# Side-chain changes in a minibinder against a bacterial response regulatory domain

The target is a bacterial response regulatory domain-containing protein: MEKKQAPLHALVLDADPALSRRVAHSLSEKDYMVVTASSKEEALNMLKAQSIQLAVLGNPTKDGSCFDLLKDFVKTSPLTSLILISDAPGKEIHEKAEGFGILGHVSRSYSPEEIQKLLEKFERINQLL

The starting design is a 63-residue minibinder: MKKLLEFFLKKFKERGIDLLKTRESTIFEILVEYSKKYPIKVDEDLAIFMKFMLRAVYVEENQ

Structure prediction before any mutation:
Amino acid sequence: MEKKQAPLHALVLDADPALSRRVAHSLSEKDYMVVTASSKEEALNMLKAQSIQLAVLGNPTKDGSCFDLLKDFVKTSPLTSLILISDAPGKEIHEKAEGFGILGHVSRSYSPEEIQKLLEKFERINQLL
Amino acid sequence: MKKLLEFFLKKFKERGIDLLKTRESTIFEILVEYSKKYPIKVDEDLAIFMKFMLRAVYVEENQ
Repeated sequence: MEKKQAPLHALVLDADPALSRRVAHSLSEKDYMVVTASSKEEALNMLKAQSIQLAVLGNPTKDGSCFDLLKDFVKTSPLTSLILISDAPGKEIHEKAEGFGILGHVSRSYSPEEIQKLLEKFERINQLL
Repeated sequence: MKKLLEFFLKKFKERGIDLLKTRESTIFEILVEYSKKYPIKVDEDLAIFMKFMLRAVYVEENQ
């Protein structure tokens, strides 16, 4: 009997519960253990309370921006990989997020293929950690 | 991997580069410099990994 590999833990943050559920479902289909947060404070508390390897970050409030999350997430959990969910133009994402080292981004209407591509990238990099 | 991180920290100190606000292009430049002395594959995955390690150093230094 072979030992089961420990599952990867992911956090999903978006103020829209429908998007959070959709992202969590996408990750659960890939065997991630998923927790969801509906606020920046809740998400940061989860990062402090448990080992999380991947964070998928959308808008922290209805009018807020995922870019406002980056500094605090990097400071709180510097080895957690970051994927952004954003409809911002790619140039703006590059300018605002490049320095923090995100894995990449998808739109809020992402396809299964787009998220799968980023998850494959995450898993390659996580093996290096 | 310790050698690569030490090389980065030396270059950051020499150039006065902020550990937290480093552009990806700067990380690639330093990786290319390192590759001239030691055989490594310089790619996006390694650059992101080095950014993670630098973020960890930043947090340890500011505790």

The target site includes loops around P78 and L79 and from E98 to L103. Beside them are helical K71, V74 and K75, and a C-terminal stretch carrying K121, R124, I125, L128 and L129. Below, residues numbered 71 or higher are the target's, and lower numbers are the binder's.

All structures and binding outcomes here are computed predictions, not measurements. Each mutant is compared with its parent, the best design so far. The first parent cannot be placed reliably on the target.

## E24->D

The predicted verdict on E24->D is neutral for binding. In the binder's second helix, D24 packs against target E98 and makes a backbone hydrogen bond to it, but also brings two negative charges together. The change is not kept.

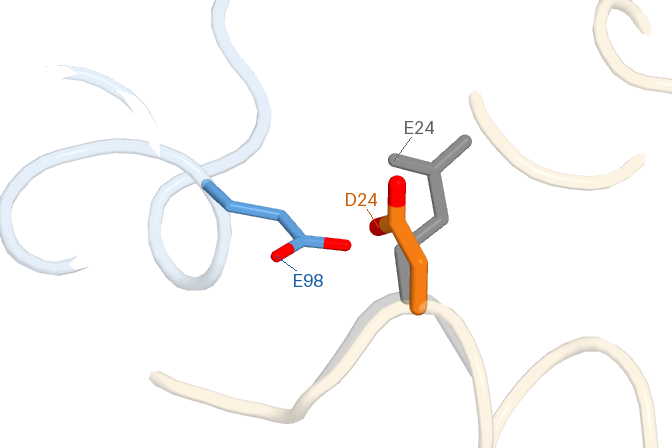
E24->D beside target E98, with the old side chain gray, the new one orange and the target blue. These views use one predicted model apiece and draw its polar contacts as dashes; the discussion ignores those that don't recur across predictions.

## F52->I

Following F52->I, the target is predicted to be bound far better. The binder now has a defined placement, with I52 in its third helix resting on target L79. Both side chains are hydrophobic, so shape is the likely reason: isoleucine may fit where the larger ring cannot. This mutant becomes the parent.

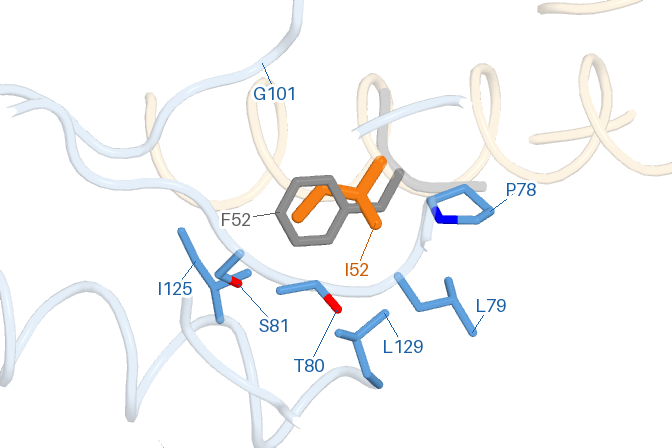
F52->I among target P78, L79, S81, I125 and L129.

## T22->P + E24->D

The T22->P + E24->D pair boosts predicted affinity. Loop residue 22 trades a backbone hydrogen bond with target G99 for packing against it. D24 remains near the like-charged E98 but adds packing and a backbone hydrogen bond. Binder K51 also meets G99, while K21 leaves it.

Proline may stiffen the loop usefully, but it is never tried alone, and the earlier E24->D result comes from a different parent. Both changes carry forward.

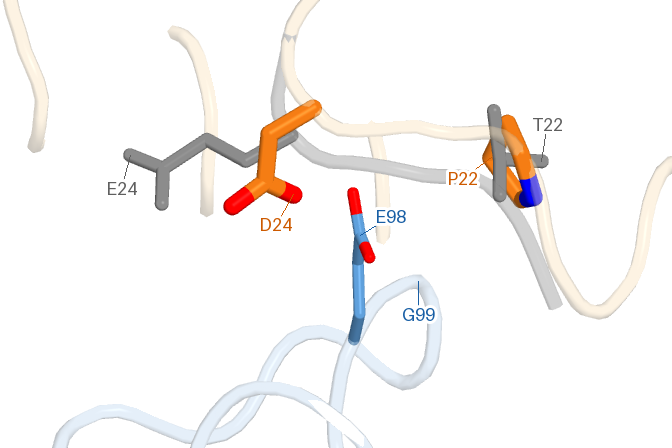
T22->P + E24->D beside target E98 and G99.

## F49->A

F49->A is expected to leave the binder holding on about as tightly. This third-helix position keeps target L128 and loses L129, while binder I52 picks up L129 and I48 picks up G101. These neighbours may compensate for the missing ring. The parent stays.

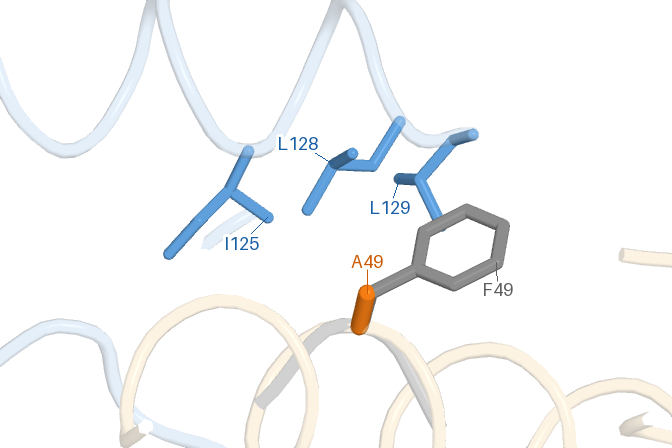
F49->A near target I125, L128 and L129.

## L20->V + I48->R

Modeling suggests that with L20->V + I48->R the binder loses much of its affinity. In the parent, loop residue L20 touches target K71, and third-helix I48 lies against L103 and I125. The mutant has no dependable placement at all. A charge forced onto that hydrophobic patch is a plausible cause, though the two changes are not separated. Neither is kept.

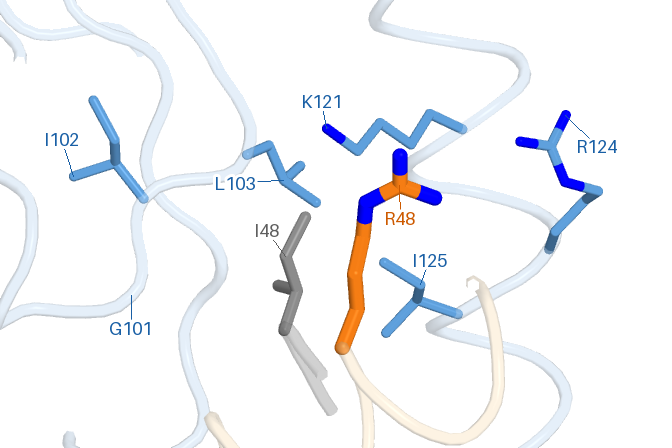
I48->R among target G101, L103, K121, R124 and I125.

## K51->I

For K51->I, the computed verdict is stabilizing for binding. This third-helix residue shifts from target G99 and G101 to F100 and G101, and binder K21 regains G99. A compact nonpolar side chain probably suits this uncharged stretch of loop better than lysine does. This becomes the parent.

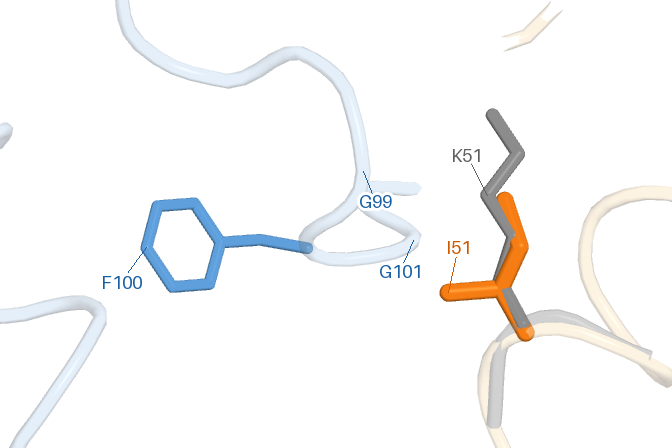
K51->I against target G99, F100 and G101.

## L20->E + F49->L

After L20->E + F49->L, predicted binding is far worse. L20 grazes target K71, V74 and K75, whereas E20 grazes only K71. L49 keeps L128 and L129 but loses I125. Binder K21 and P22 leave G99 and Y58 leaves K75, although A56 gains L79.

Since alanine is tolerated at 49 in an earlier parent, glutamate disturbing the binder loop is a reasonable but unproven explanation. The pair is dropped.

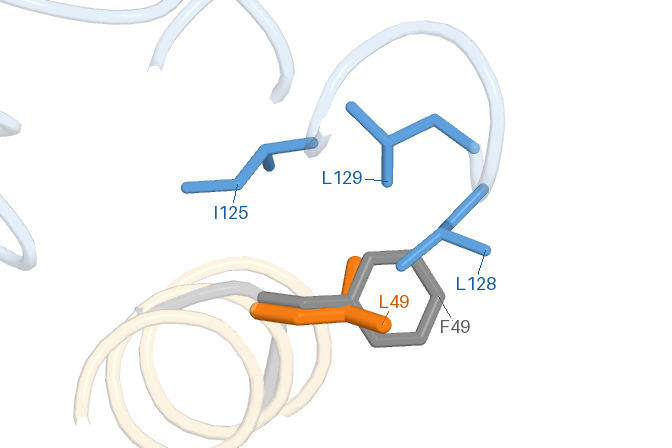
F49->L near target I125, L128 and L129.

## E44->D

The E44->D change largely spares predicted affinity. Either acid forms a salt bridge from the third helix to target K121, so the shorter reach seems sufficient. Binder K21 adds a hydrogen bond to the E98 backbone without evident benefit. E44 stays.

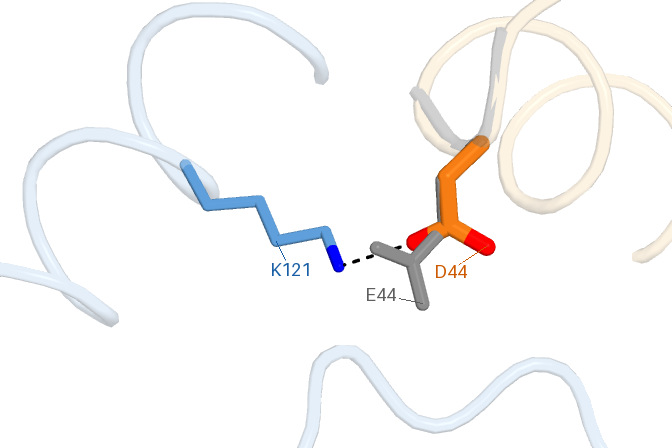
E44->D beside target K121.

## L20->F

L20->F probably leaves binding about as tight, according to the model. The ring turns glancing contacts into real packing with target K71 and K75 and reaches F100, while binder K21 gains E98. The contacts do not explain why this brings no gain. The parent is unchanged.

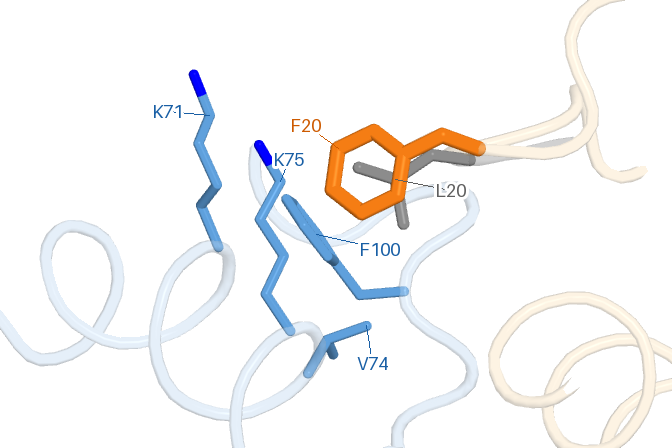
L20->F among target K71, V74, K75 and F100.

## I52->E + R55->N

Modeling indicates a large loss of affinity with I52->E + R55->N. Position 52 gives up target L79 for a hydrogen bond to S81. R55, also in the third helix, lies against V74 and P78 and hydrogen-bonds to the backbone of P78, T80 and F100. Of these, N55 retains only V74. Binder M53 gains L79, and Y58 loses K75.

The lost hydrophobic fit, the lost hydrogen bonds or both could be responsible. Neither change is kept.

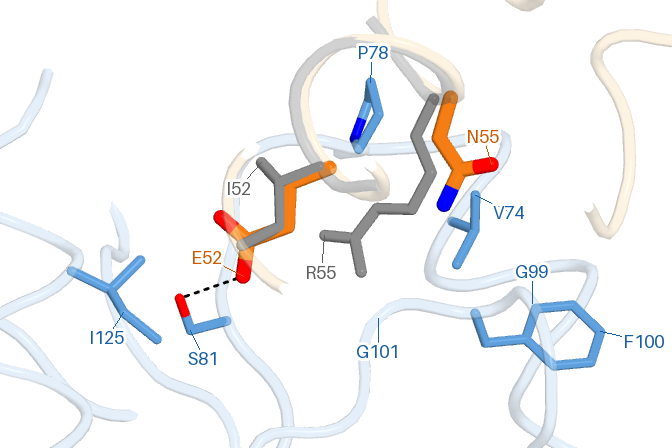
I52->E + R55->N with target V74, P78, S81 and F100.

## K21->P

K21->P comes out neutral for predicted binding. Proline keeps this loop position against target G99 and F100, and binder L20 settles onto V74 and F100. The lysine charge appears dispensable, but the parent stays.

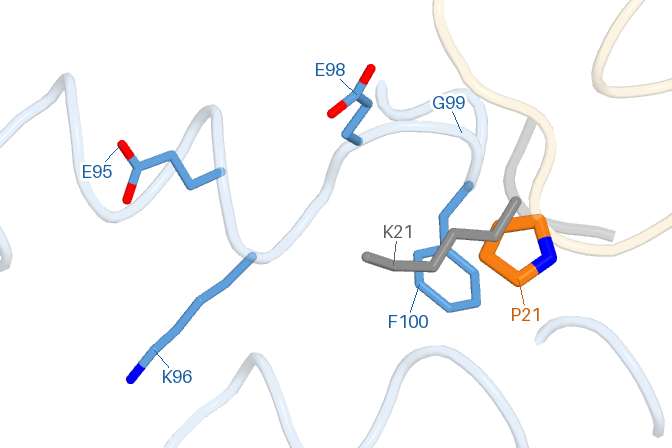
K21->P near target E98, G99 and F100.

## R55->Y

With R55->Y, the target is expected to be bound far worse. Tyrosine contacts V74 and F100 and hydrogen-bonds to the G99 backbone, but arginine's backbone bonds are gone. Binder K21 also loses G99, and Y58 loses K75. A hydroxyl presumably cannot replace a guanidinium group, which donates hydrogen bonds in several directions. R55 stays.

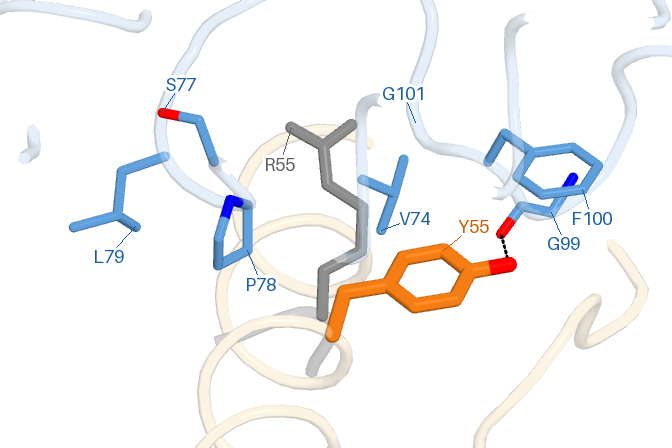
R55->Y among target V74, P78, G99 and F100.

## L20->F + F49->A

The L20->F + F49->A combination roughly preserves computed affinity. F20 again meets target K71, K75 and F100, while A49 holds only L128. Binder I52 takes over L129, and A56 gains L79. The result agrees with the single changes, and neither is adopted.

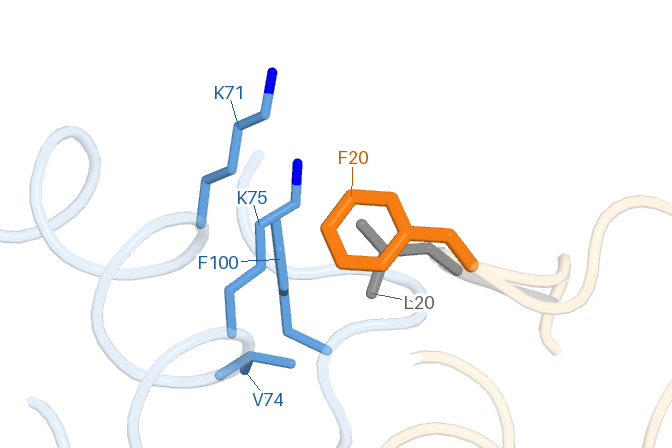
L20->F beside target K71, V74, K75 and F100.

## L20->F + L31->M

L20->F + L31->M is predicted to leave binding about as tight as the parent's. F20 makes the same contacts as before, and binder K21 reaches target E98. Second-helix position 31 has no lasting target contact with either side chain, which may be why it matters little. The parent stays.

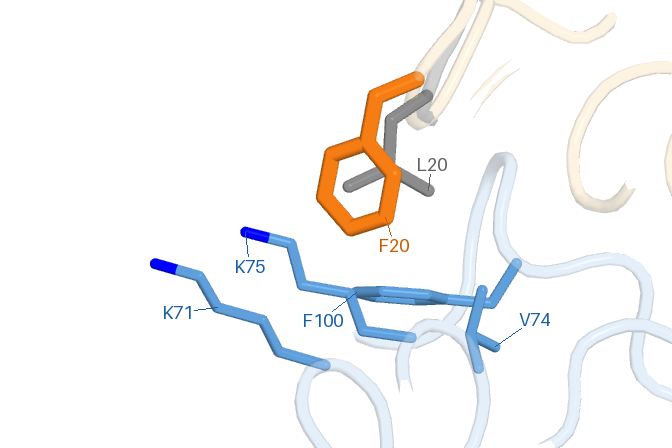
L20->F with target K71, V74, K75 and F100.

## R55->W

Modeling suggests that the binder loses affinity upon R55->W. Tryptophan covers target V74, K75 and F100 and hydrogen-bonds to the G99 backbone, while binder K21 loses G99. Like tyrosine, it lacks arginine's bonds to P78, T80 and F100. Its broader packing, with Y58 still on K75, may explain the smaller penalty. It is not kept.

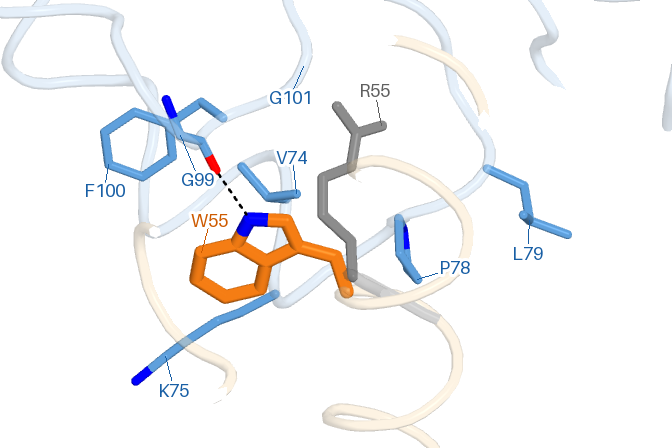
R55->W among target V74, K75, P78, G99 and F100.

## E44->D + F49->Y

The modelled verdict on E44->D + F49->Y is neutral. D44 maintains the salt bridge to target K121. Y49 keeps L128 and L129 but loses I125, and binder I52 gains L129. Both positions again look tolerant, and the parent stands.

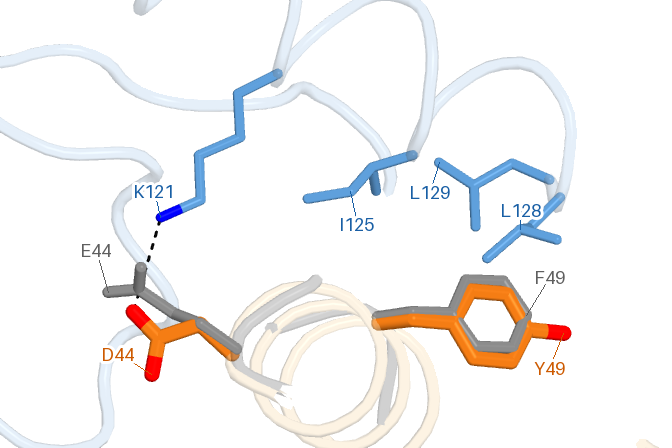
E44->D + F49->Y with target K121, I125, L128 and L129.

## D45->E + I51->Y

Following D45->E + I51->Y, predicted binding is far weaker. Third-helix E45 keeps the salt bridge to target R124 and the contact with I125, and adds packing against K121 and R124. Y51 keeps G101 but trades F100 for G99, which binder K21 and P22 both lose. The ring may crowd out the binder loop, though the longer acid could also contribute. Both changes are dropped.

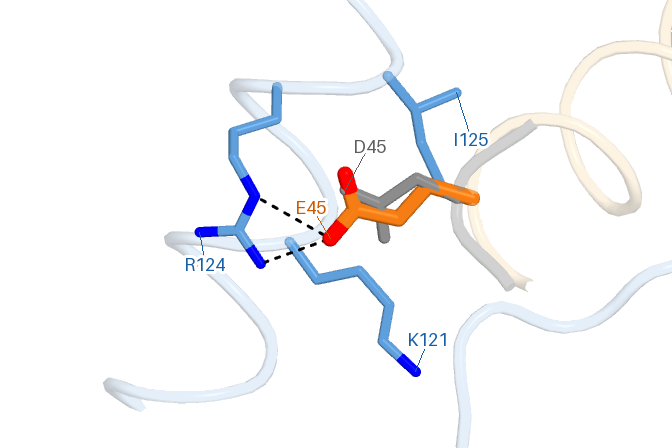
D45->E beside target K121, R124 and I125.

## The final design and what the target wants

The best design carries T22->P + E24->D + K51->I + F52->I. It has a confidently modelled interface and is predicted to bind far better than the start.

Its sequence is: MKKLLEFFLKKFKERGIDLLKPRDSTIFEILVEYSKKYPIKVDEDLAIFMIIMLRAVYVEENQ

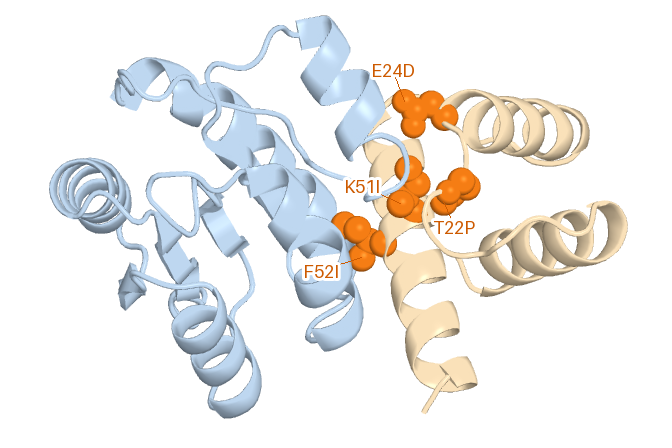
The final complex, with the target pale blue, the binder pale orange and side chains that differ from the start as orange spheres.

The predictions favor a third helix presenting medium-sized aliphatic side chains: I48 against target G101, L103 and I125, I51 against F100 and G101, and I52 against L79. They also favor arginine at 55, which bonds to the backbone of both target loops. Acids at 44 and 45 pair with K121 and R124, and either length serves at 44. P22 and D24 are favored together beside G99 and E98.

Binder position 49 tolerates alanine or tyrosine, 20 accepts phenylalanine and 21 accepts proline, all without predicted gain. The predictions argue against aromatic rings at 52 or 55 and lysine at 51. Charges at 20, 48 or 52, asparagine at 55 and tyrosine at 51 also look risky, though that evidence comes only from paired changes.